# Nanobody design review: a Fusobacteriaceae nucleotidyltransferase domain-containing protein

The binder covered a largely helical surface of the target, a nucleotidyltransferase domain-containing protein from Fusobacteriaceae, where a small hydrophobic patch lay among charged side chains and nearby loops. The binder was a 112-residue nanobody, numbered here sequentially along its chain. None of these designs was made or assayed, and all structures and binding effects were computed.

Target sequence: MFGLEKRSEEELRAILILHGVEKAVIFGSRGSKKYKKTSDIDIAVFGDFTSTEINLMRWDIEESRIIYFVDLVHFEKVTDEEFKKSILEGKEFKIY

Starting nanobody: EVQLVESGGGLVQAGGSLRLSCVASGITISNDGMAWYRQPPGNERDWVATIQLGLTGYADSVKGRFTVSRDNAKNTLYLQMNSLEPEDTATYYCWDHRYRIWGQGTLVTVSS

A model of the two together, with the target as the first chain:
Amino acid sequence: MFGLEKRSEEELRAILILHGVEKAVIFGSRGSKKYKKTSDIDIAVFGDFTSTEINLMRWDIEESRIIYFVDLVHFEKVTDEEFKKSILEGKEFKIY
Amino acid sequence: EVQLVESGGGLVQAGGSLRLSCVASGITISNDGMAWYRQPPGNERDWVATIQLGLTGYADSVKGRFTVSRDNAKNTLYLQMNSLEPEDTATYYCWDHRYRIWGQGTLVTVSS
């Protein structure tokens, strides 16, 4: 599933649940120059979160034993329409 | 003082069931994100299950066999473990995310 190392995938799921995330999508950012990073995982979370809550998720992911670099995006704050499309074409990350 | 204390571990035959308890003292856990982890002998600690308000999630290896739940009146987190397998042998720990604390662990041994 996504080709992810099992422990890292499960730790990501655990963190997202602990923060009350109900919906997330893994998407490819390879074709998007605006989001060209060296991340191993691009994941969008959906929902009504403050910037502080999103940054706490990022903090927990960085402090975790996830072996990948994770680029976490708050979908509701995305303004670029092509980026929104690429996220919506991604695959649901099964949290629960 | 703030404390999480696990209990309910022990020796059980494969196919059997156990219920683990994690009793919290010095804090009220009702609105906390909480989790169960386990550490198999000689291995790293692995995620088992998480509860956050009305949301629950499980590691693939335990899904359908384990159920996390909480009794707010008893300030206790539970892990119901059914259809136990030898691979479930581990020390089980509870974790409170709000306070970032672990319990001391309870050993579960599943014999074939």
């Amino acid at each position: 599933m996504f080709g992810l190392e099992k422990r890292s995938e499960e730790e990501l799921r655990a963190i997202l649940i602990l923060h009350g995330v109900e919906k997330a999508v893994i998407f490819g950012s390879r074709g998007s120059k605006k989001y060209k990073k060296t991340s191993d995982i691009d994941i969008a979370v959906f929902g009504d979160f403050t910037s502080t809550e999103i940054n706490l998720m990022r903090w927990d992911i960085e402090e975790s034993r996830i072996i990948y670099f994770v680029d976490l995006v708050h979908f509701e704050k995305v303004t670029d329409e092509e980026f929104k499309k690429s996220i919506l074409e991604g695959k649901e990350f099964k949290i629960y | 003082e703030v404390q999480l204390v696990e209990s309910g571990g022990g020796l059980v035959q494969a196919g059997g069931s156990l219920r683990l308890s994690c009793v919290a003292s010095g804090i009220t856990i009702s609105n906390d994100g909480m989790a169960w982890y386990r550490q198999p002998p000689g291995n790293e600690r692995d995620w088992v299950a998480t509860i956050q308000l009305g949301l629950t999630g499980y590691a693939d290896s335990v899904k359908g066999r384990f159920t996390v739940s909480r009794d707010n009146a008893k300030n206790t987190l539970y892990l119901q473990m059914n259809s136990l397998e030898p691979e479930d042998t581990a020390t089980y720990y509870c974790w409170d995310h709000r306070y970032r604390i672990w319990g001391q662990g309870t050993l579960v041994t599943v014999s074939s």

In the starting model, binder Trp47 lay along target Glu10, Arg13, Ala14 and Ile17, while binder Glu44 and Asp46 formed salt bridges with target Arg7. CDR2 and CDR3 gathered around target Leu18. Each round was compared with the template, meaning the best design up to that point.

## 1. Gly57Gln/Ala59Gly

Both binder residues sat in CDR2, Gly57 grazing target Ile17 and Tyr96, and Ala59 grazing target Glu10 and Arg13. The computed result for Gly57Gln/Ala59Gly was much weaker binding, and the template stood. The variant could not be placed reliably on the target. Glutamine may have crowded the interface, or the new glycine may have loosened the loop.

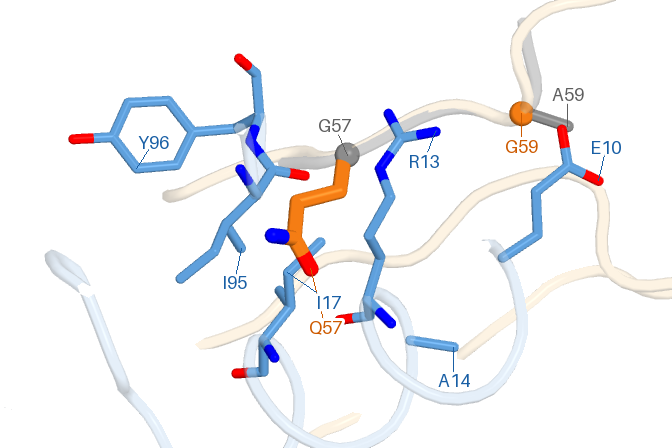
Gly57Gln/Ala59Gly laid onto the template's pose near target Glu10, Arg13, Ile17 and Tyr96, with old side chains gray, new ones orange and target residues blue. These views use one predicted model apiece and draw its polar contacts as dashes; the text follows the consensus of the predictions, so the two can differ.

## 2. Gly33Pro

Binder Gly33, in CDR1, made only faint contact with target Leu18. With Gly33Pro on the binder, predicted affinity increased, and the variant became the template. The proline rested against that leucine, while binder Gln52 shifted its packing from target Leu18 to Gly20. The compact ring probably supplied missing nonpolar surface and may also have stiffened the loop.

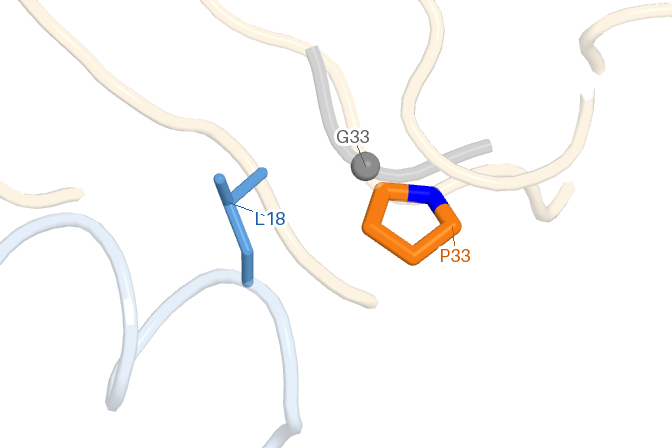
Gly33Pro beside target Leu18.

## 3. Leu55Arg/Tyr58Gly

In CDR2, binder Leu55 leaned on target Glu22 and Tyr96, and binder Tyr58 made a backbone hydrogen bond to target Arg13. Leu55Arg/Tyr58Gly raised the modelled affinity, and both changes were carried forward.

Arg55 formed a salt bridge with target Glu22 and still lay against Tyr96, whereas Gly58 had no steady contact. Binder Gln52 gained a hydrogen bond to the backbone of target Ile17, although framework salt bridges from Glu44 to target Arg7 and from Asp60 to target Arg13 dropped out. A positive charge beside a glutamate was a plausible benefit, but neither change was tried alone.

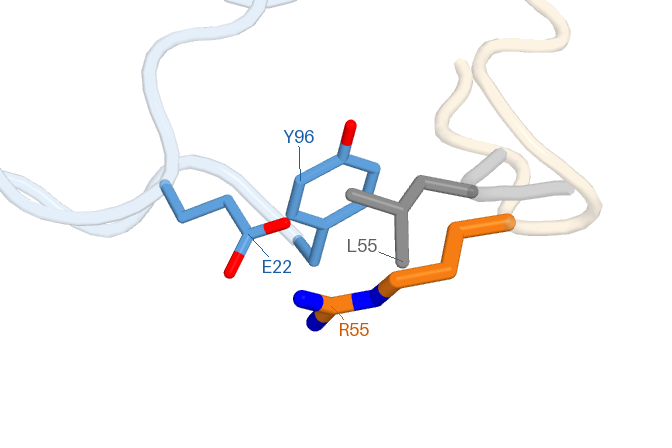
Leu55Arg with target Glu22 and Tyr96.

## 4. Thr56Val

Binder Thr56, in CDR2, only brushed target Tyr96. Against the target, the Thr56Val form was predicted to perform on a par with the template, which was kept. Valine remained just as peripheral, so trading a hydroxyl for a methyl group apparently mattered little.

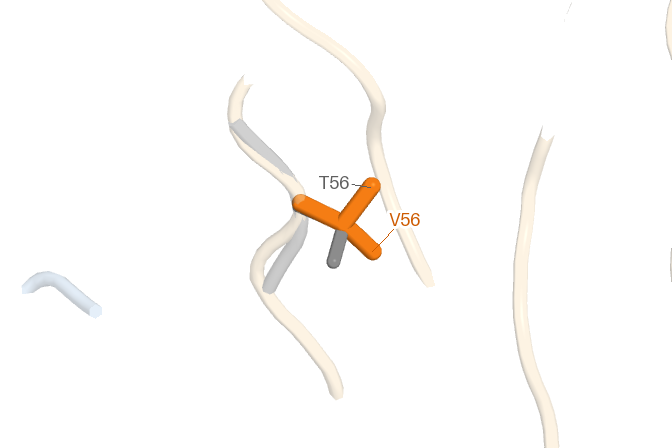
Thr56Val, with no target residue close enough to be drawn.

## 5. His97Leu

Binder His97, in CDR3, nestled against target Leu18 and His19 and hydrogen-bonded to the latter. Much weaker binding was computed for His97Leu, and the change was dropped. Leucine touched both residues but could not make the hydrogen bond, and binder Gln52 also lost its bond to target Ile17. The site seemed to need polar bonding as well as nonpolar contact.

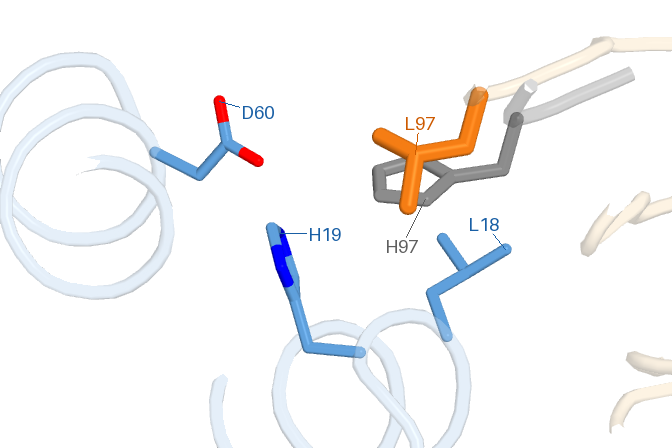
His97Leu with target Leu18, His19 and Asp60.

## 6. Pro33Arg/Thr50Tyr

Binder Pro33 rested on target Leu18, and binder Thr50, in CDR2, on target Ile17 and Leu18. The Pro33Arg/Thr50Tyr variant fell far below the template in predicted affinity and was set aside. No dependable model of the complex emerged. Two large side chains, one charged, probably overfilled the space above the hydrophobic patch, though either might have been enough.

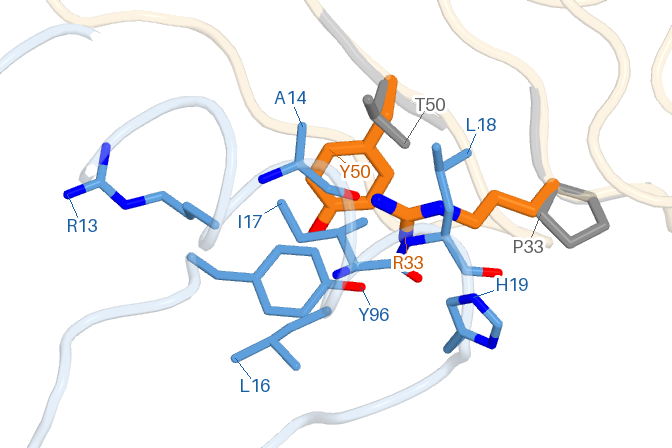
Pro33Arg/Thr50Tyr laid onto the template's pose, with target residues including Ile17 and Leu18.

## 7. Gln52Trp/Arg100Trp

Binder Gln52, in CDR2, hydrogen-bonded to the backbone of target Ile17 and Leu18 and touched Gly20. Binder Arg100, in CDR3, formed a salt bridge with target Asp60. Together, Gln52Trp/Arg100Trp sharply lowered the expected affinity, so the template remained. The variant's position on the target was uncertain. Bulky rings had replaced both an amide and a charge, and the two effects could not be separated.

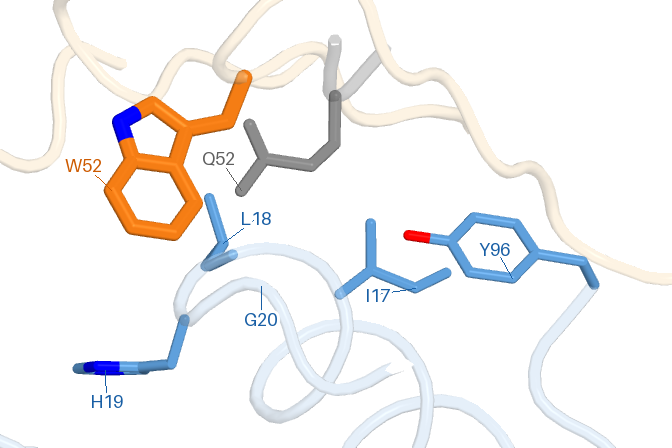
Gln52Trp with target Ile17, Leu18, His19, Gly20 and Tyr96.

## 8. Thr56Met

Binder Thr56 still lay at the fringe of the interface, just within reach of target Tyr96. The Thr56Met form performed about as well as the template in the prediction and was not adopted. Even the longer methionine only skimmed the tyrosine, suggesting that this side chain had little to grip.

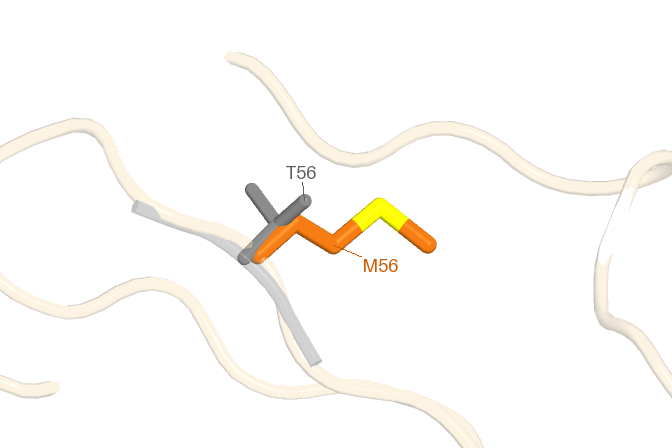
Thr56Met, with no target residue near enough to appear.

## 9. Thr50Ile/Arg100Asn

Binder Thr50 contacted target Ile17 and Leu18, and binder Arg100 paired with target Asp60. For Thr50Ile/Arg100Asn, the computation gave much weaker binding, and neither change was kept.

Ile50 additionally reached target Ala14, but Asn100 found no steady partner. Binder His97 switched its hydrogen bond from target His19 to target Asp60, and binder Gln52 lost its bond to target Ile17. Some new framework contacts appeared too. The missing salt bridge, crowding by isoleucine, or both could have explained the decline.

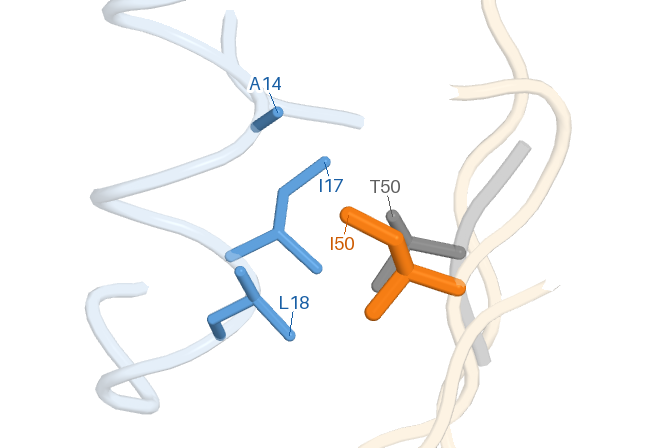
Thr50Ile with target Ala14, Ile17 and Leu18.

## 10. Gln52Asn

Binder Gln52 touched target Gly20 and bonded to the backbone of target Ile17 and Leu18. With Gln52Asn, predicted affinity rose above that of the template, and this variant took its place.

Asparagine kept both hydrogen bonds and settled against target Ile17. Binder Gly58 and Asp60 engaged target Arg13, through a backbone hydrogen bond and a salt bridge respectively, and binder His97 gained a bond to target Asp60. The shorter amide probably let the binder seat more snugly at the end of the target helix.

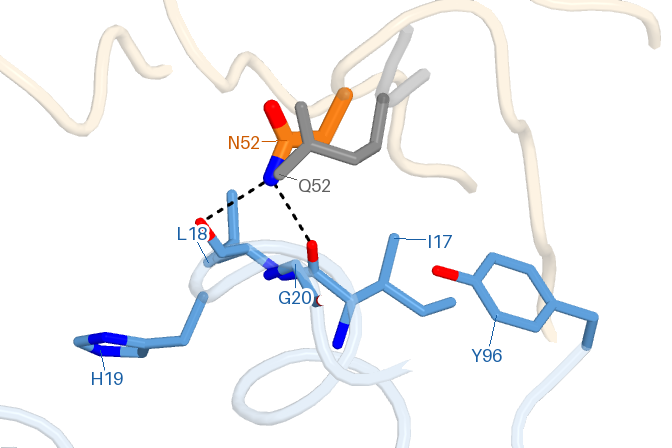
Gln52Asn with target Ile17, Leu18, His19, Gly20 and Tyr96.

## 11. Pro33Glu/His97Phe

Binder Pro33 and His97 both touched target Leu18, and His97 also hydrogen-bonded to target His19 and Asp60. Pro33Glu/His97Phe greatly reduced the modelled affinity and was discarded. The prediction offered no trustworthy binding position. A charge beside leucine and a ring unable to form histidine's hydrogen bonds were both plausible causes, the latter consistent with round 5.

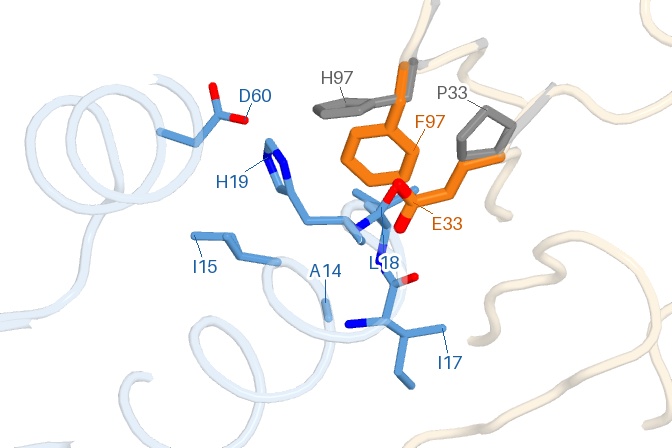
Pro33Glu/His97Phe laid onto the template's pose, with target residues including Leu18, His19 and Asp60.

## 12. Gly57Tyr

Binder Gly57 lay in slight contact with target Ile17 and Tyr96. The Gly57Tyr form was predicted to perform far worse than the template and went no further. Tyrosine pressed against both residues, but binder Trp47, Asn52 and Arg55 lost their packing against target Arg13, Ile17 and Tyr96, respectively. The ring seemed to act as a wedge, making its own contacts at its neighbors' expense.

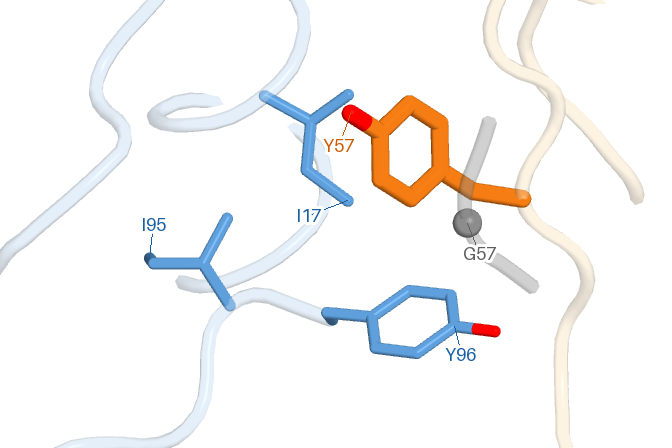
Gly57Tyr with target Ile17, Ile95 and Tyr96.

## 13. Asn52Pro

Binder Asn52 touched target Ile17 and hydrogen-bonded to the backbone there and at target Leu18. Computed binding for Asn52Pro was much weaker, leaving the template in place. No convincing arrangement of the complex was found. Proline cannot donate hydrogen bonds, and it may also have distorted CDR2.

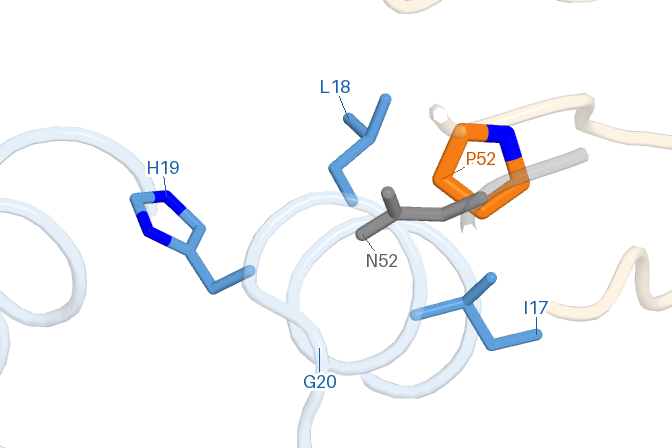
Asn52Pro with target Ile17, Leu18, His19 and Gly20.

## 14. Arg55Lys

Binder Arg55 formed a salt bridge with target Glu22 and lay against target Tyr96. With Arg55Lys, predicted affinity roughly matched that of the template, and arginine was retained. Lysine preserved both contacts, suggesting that either long, positively charged side chain suited the site.

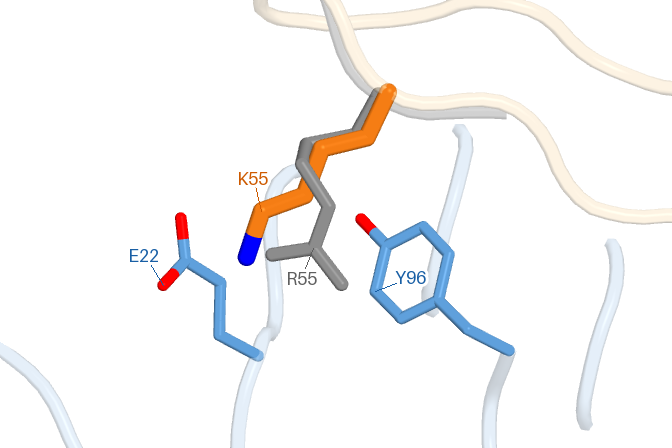
Arg55Lys with target Glu22 and Tyr96.

## 15. Gly58Asn/Ala59Thr

Binder Gly58 made a backbone hydrogen bond to target Arg13, while binder Ala59 grazed target Glu10 and Arg13. Gly58Asn/Ala59Thr kept the expected affinity about the same, and the template stood. Asn58 retained the backbone bond, Thr59 added a hydrogen bond to target Glu10, and binder Asp60 touched target Lys6. The new bond may simply have replaced equally good bonds to water.

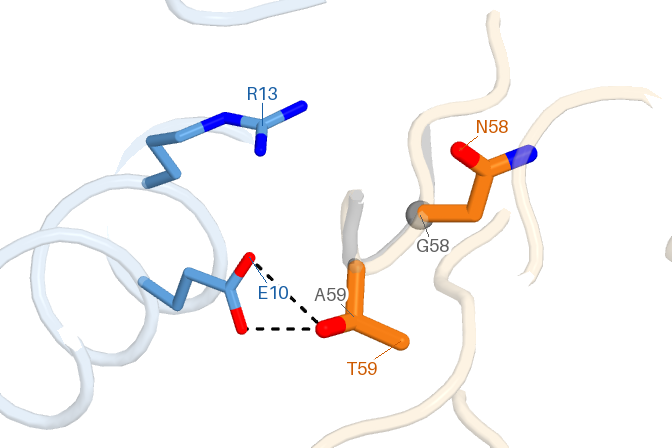
Gly58Asn/Ala59Thr with target Glu10 and Arg13.

## 16. Gly57Ala/Arg100Pro

Binder Gly57 skimmed target Ile17 and Tyr96, and binder Arg100 held its salt bridge to target Asp60. In the prediction, the Gly57Ala/Arg100Pro form did far worse than the template and was not pursued.

Ala57 made only marginal contacts, now including target Ile95, and Pro100 made no lasting ones. Binder Asn52 lost its hydrogen bond to target Leu18, as did binder His97 to target Asp60. Even a methyl group at 57 may have disturbed the fit, but the lost charge or a kinked CDR3 could equally have been responsible.

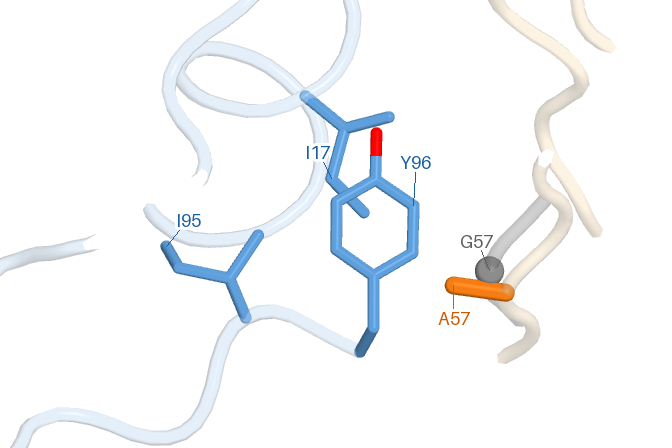
Gly57Ala with target Ile17, Ile95 and Tyr96.

## 17. Thr50Trp

Binder Thr50 sat against target Ile17 and Leu18. The computation for Thr50Trp showed much weaker binding, so threonine stayed. Tryptophan touched target Ile17 and Tyr96 but no longer Leu18, which binder Ala35 now contacted. Binder Asn52 lost its packing against target Ile17 and its bond to Leu18. The ring was probably too large, in keeping with the earlier variants that enlarged this position.

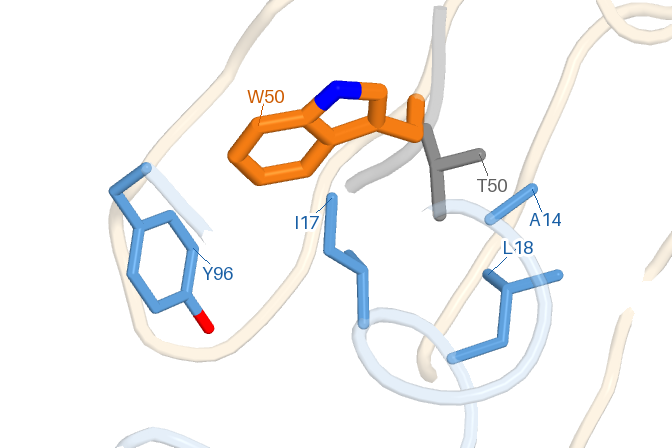
Thr50Trp with target Ala14, Ile17, Leu18 and Tyr96.

## 18. Pro33Met/Thr56Met

Binder Pro33 rested against target Leu18, while binder Thr56 scarcely reached target Tyr96. Predicted affinity for Pro33Met/Thr56Met fell far below that of the template, which was retained. The variant could not be positioned with confidence. Because Thr56Met alone had been neutral on an earlier template, Pro33Met was the likelier cause. Hydrophobicity alone apparently could not replace proline's compact, rigid shape.

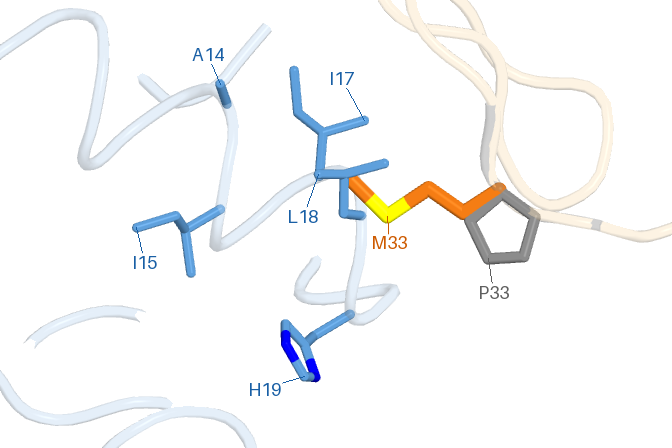
Pro33Met laid onto the template's pose near target Ala14, Ile15, Ile17, Leu18 and His19.

## The resulting design and the target's preferences

The best design came from round 10 and carried Gly33Pro/Gln52Asn/Leu55Arg/Tyr58Gly. It was predicted to bind far better than the starting nanobody, with a confidently modelled interface.

Final nanobody: EVQLVESGGGLVQAGGSLRLSCVASGITISNDPMAWYRQPPGNERDWVATINLGRTGGADSVKGRFTVSRDNAKNTLYLQMNSLEPEDTATYYCWDHRYRIWGQGTLVTVSS

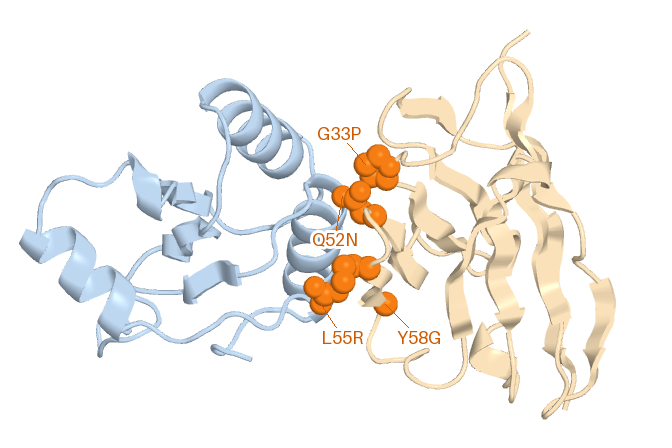
The final complex, with the target pale blue, the binder pale orange and side chains that differ from the start shown as orange spheres.

The predictions favored a close fit around target Ile17 and Leu18: a compact proline at binder position 33, a small threonine at 50, and a short amide at 52 to bond with the target backbone. They also favored glycine at 57 and, at 97, a histidine able to touch target Leu18 while bonding to target His19 and Asp60.

Around that center, the models paired opposite charges. Arginine or lysine at binder position 55 suited target Glu22, and binder Arg100 met target Asp60. Every variant lacking Arg100 fared much worse, although each carried a second change. The framework contacts were never varied: binder Trp47 covered the target helix, Glu44 and Asp46 paired with target Arg7, Glu44 and the Arg45 backbone engaged target Arg65, and binder Asp60 paired with target Lys6 and Arg13.

Binder position 56 tolerated valine and methionine, and 58 and 59 together accepted small polar residues, all without predicted gain. The predictions argued against larger side chains at 33, 50 and 57, and against giving up hydrogen bonding at 52 or 97. They favored keeping those central bonds intact over adding hydrophobic bulk.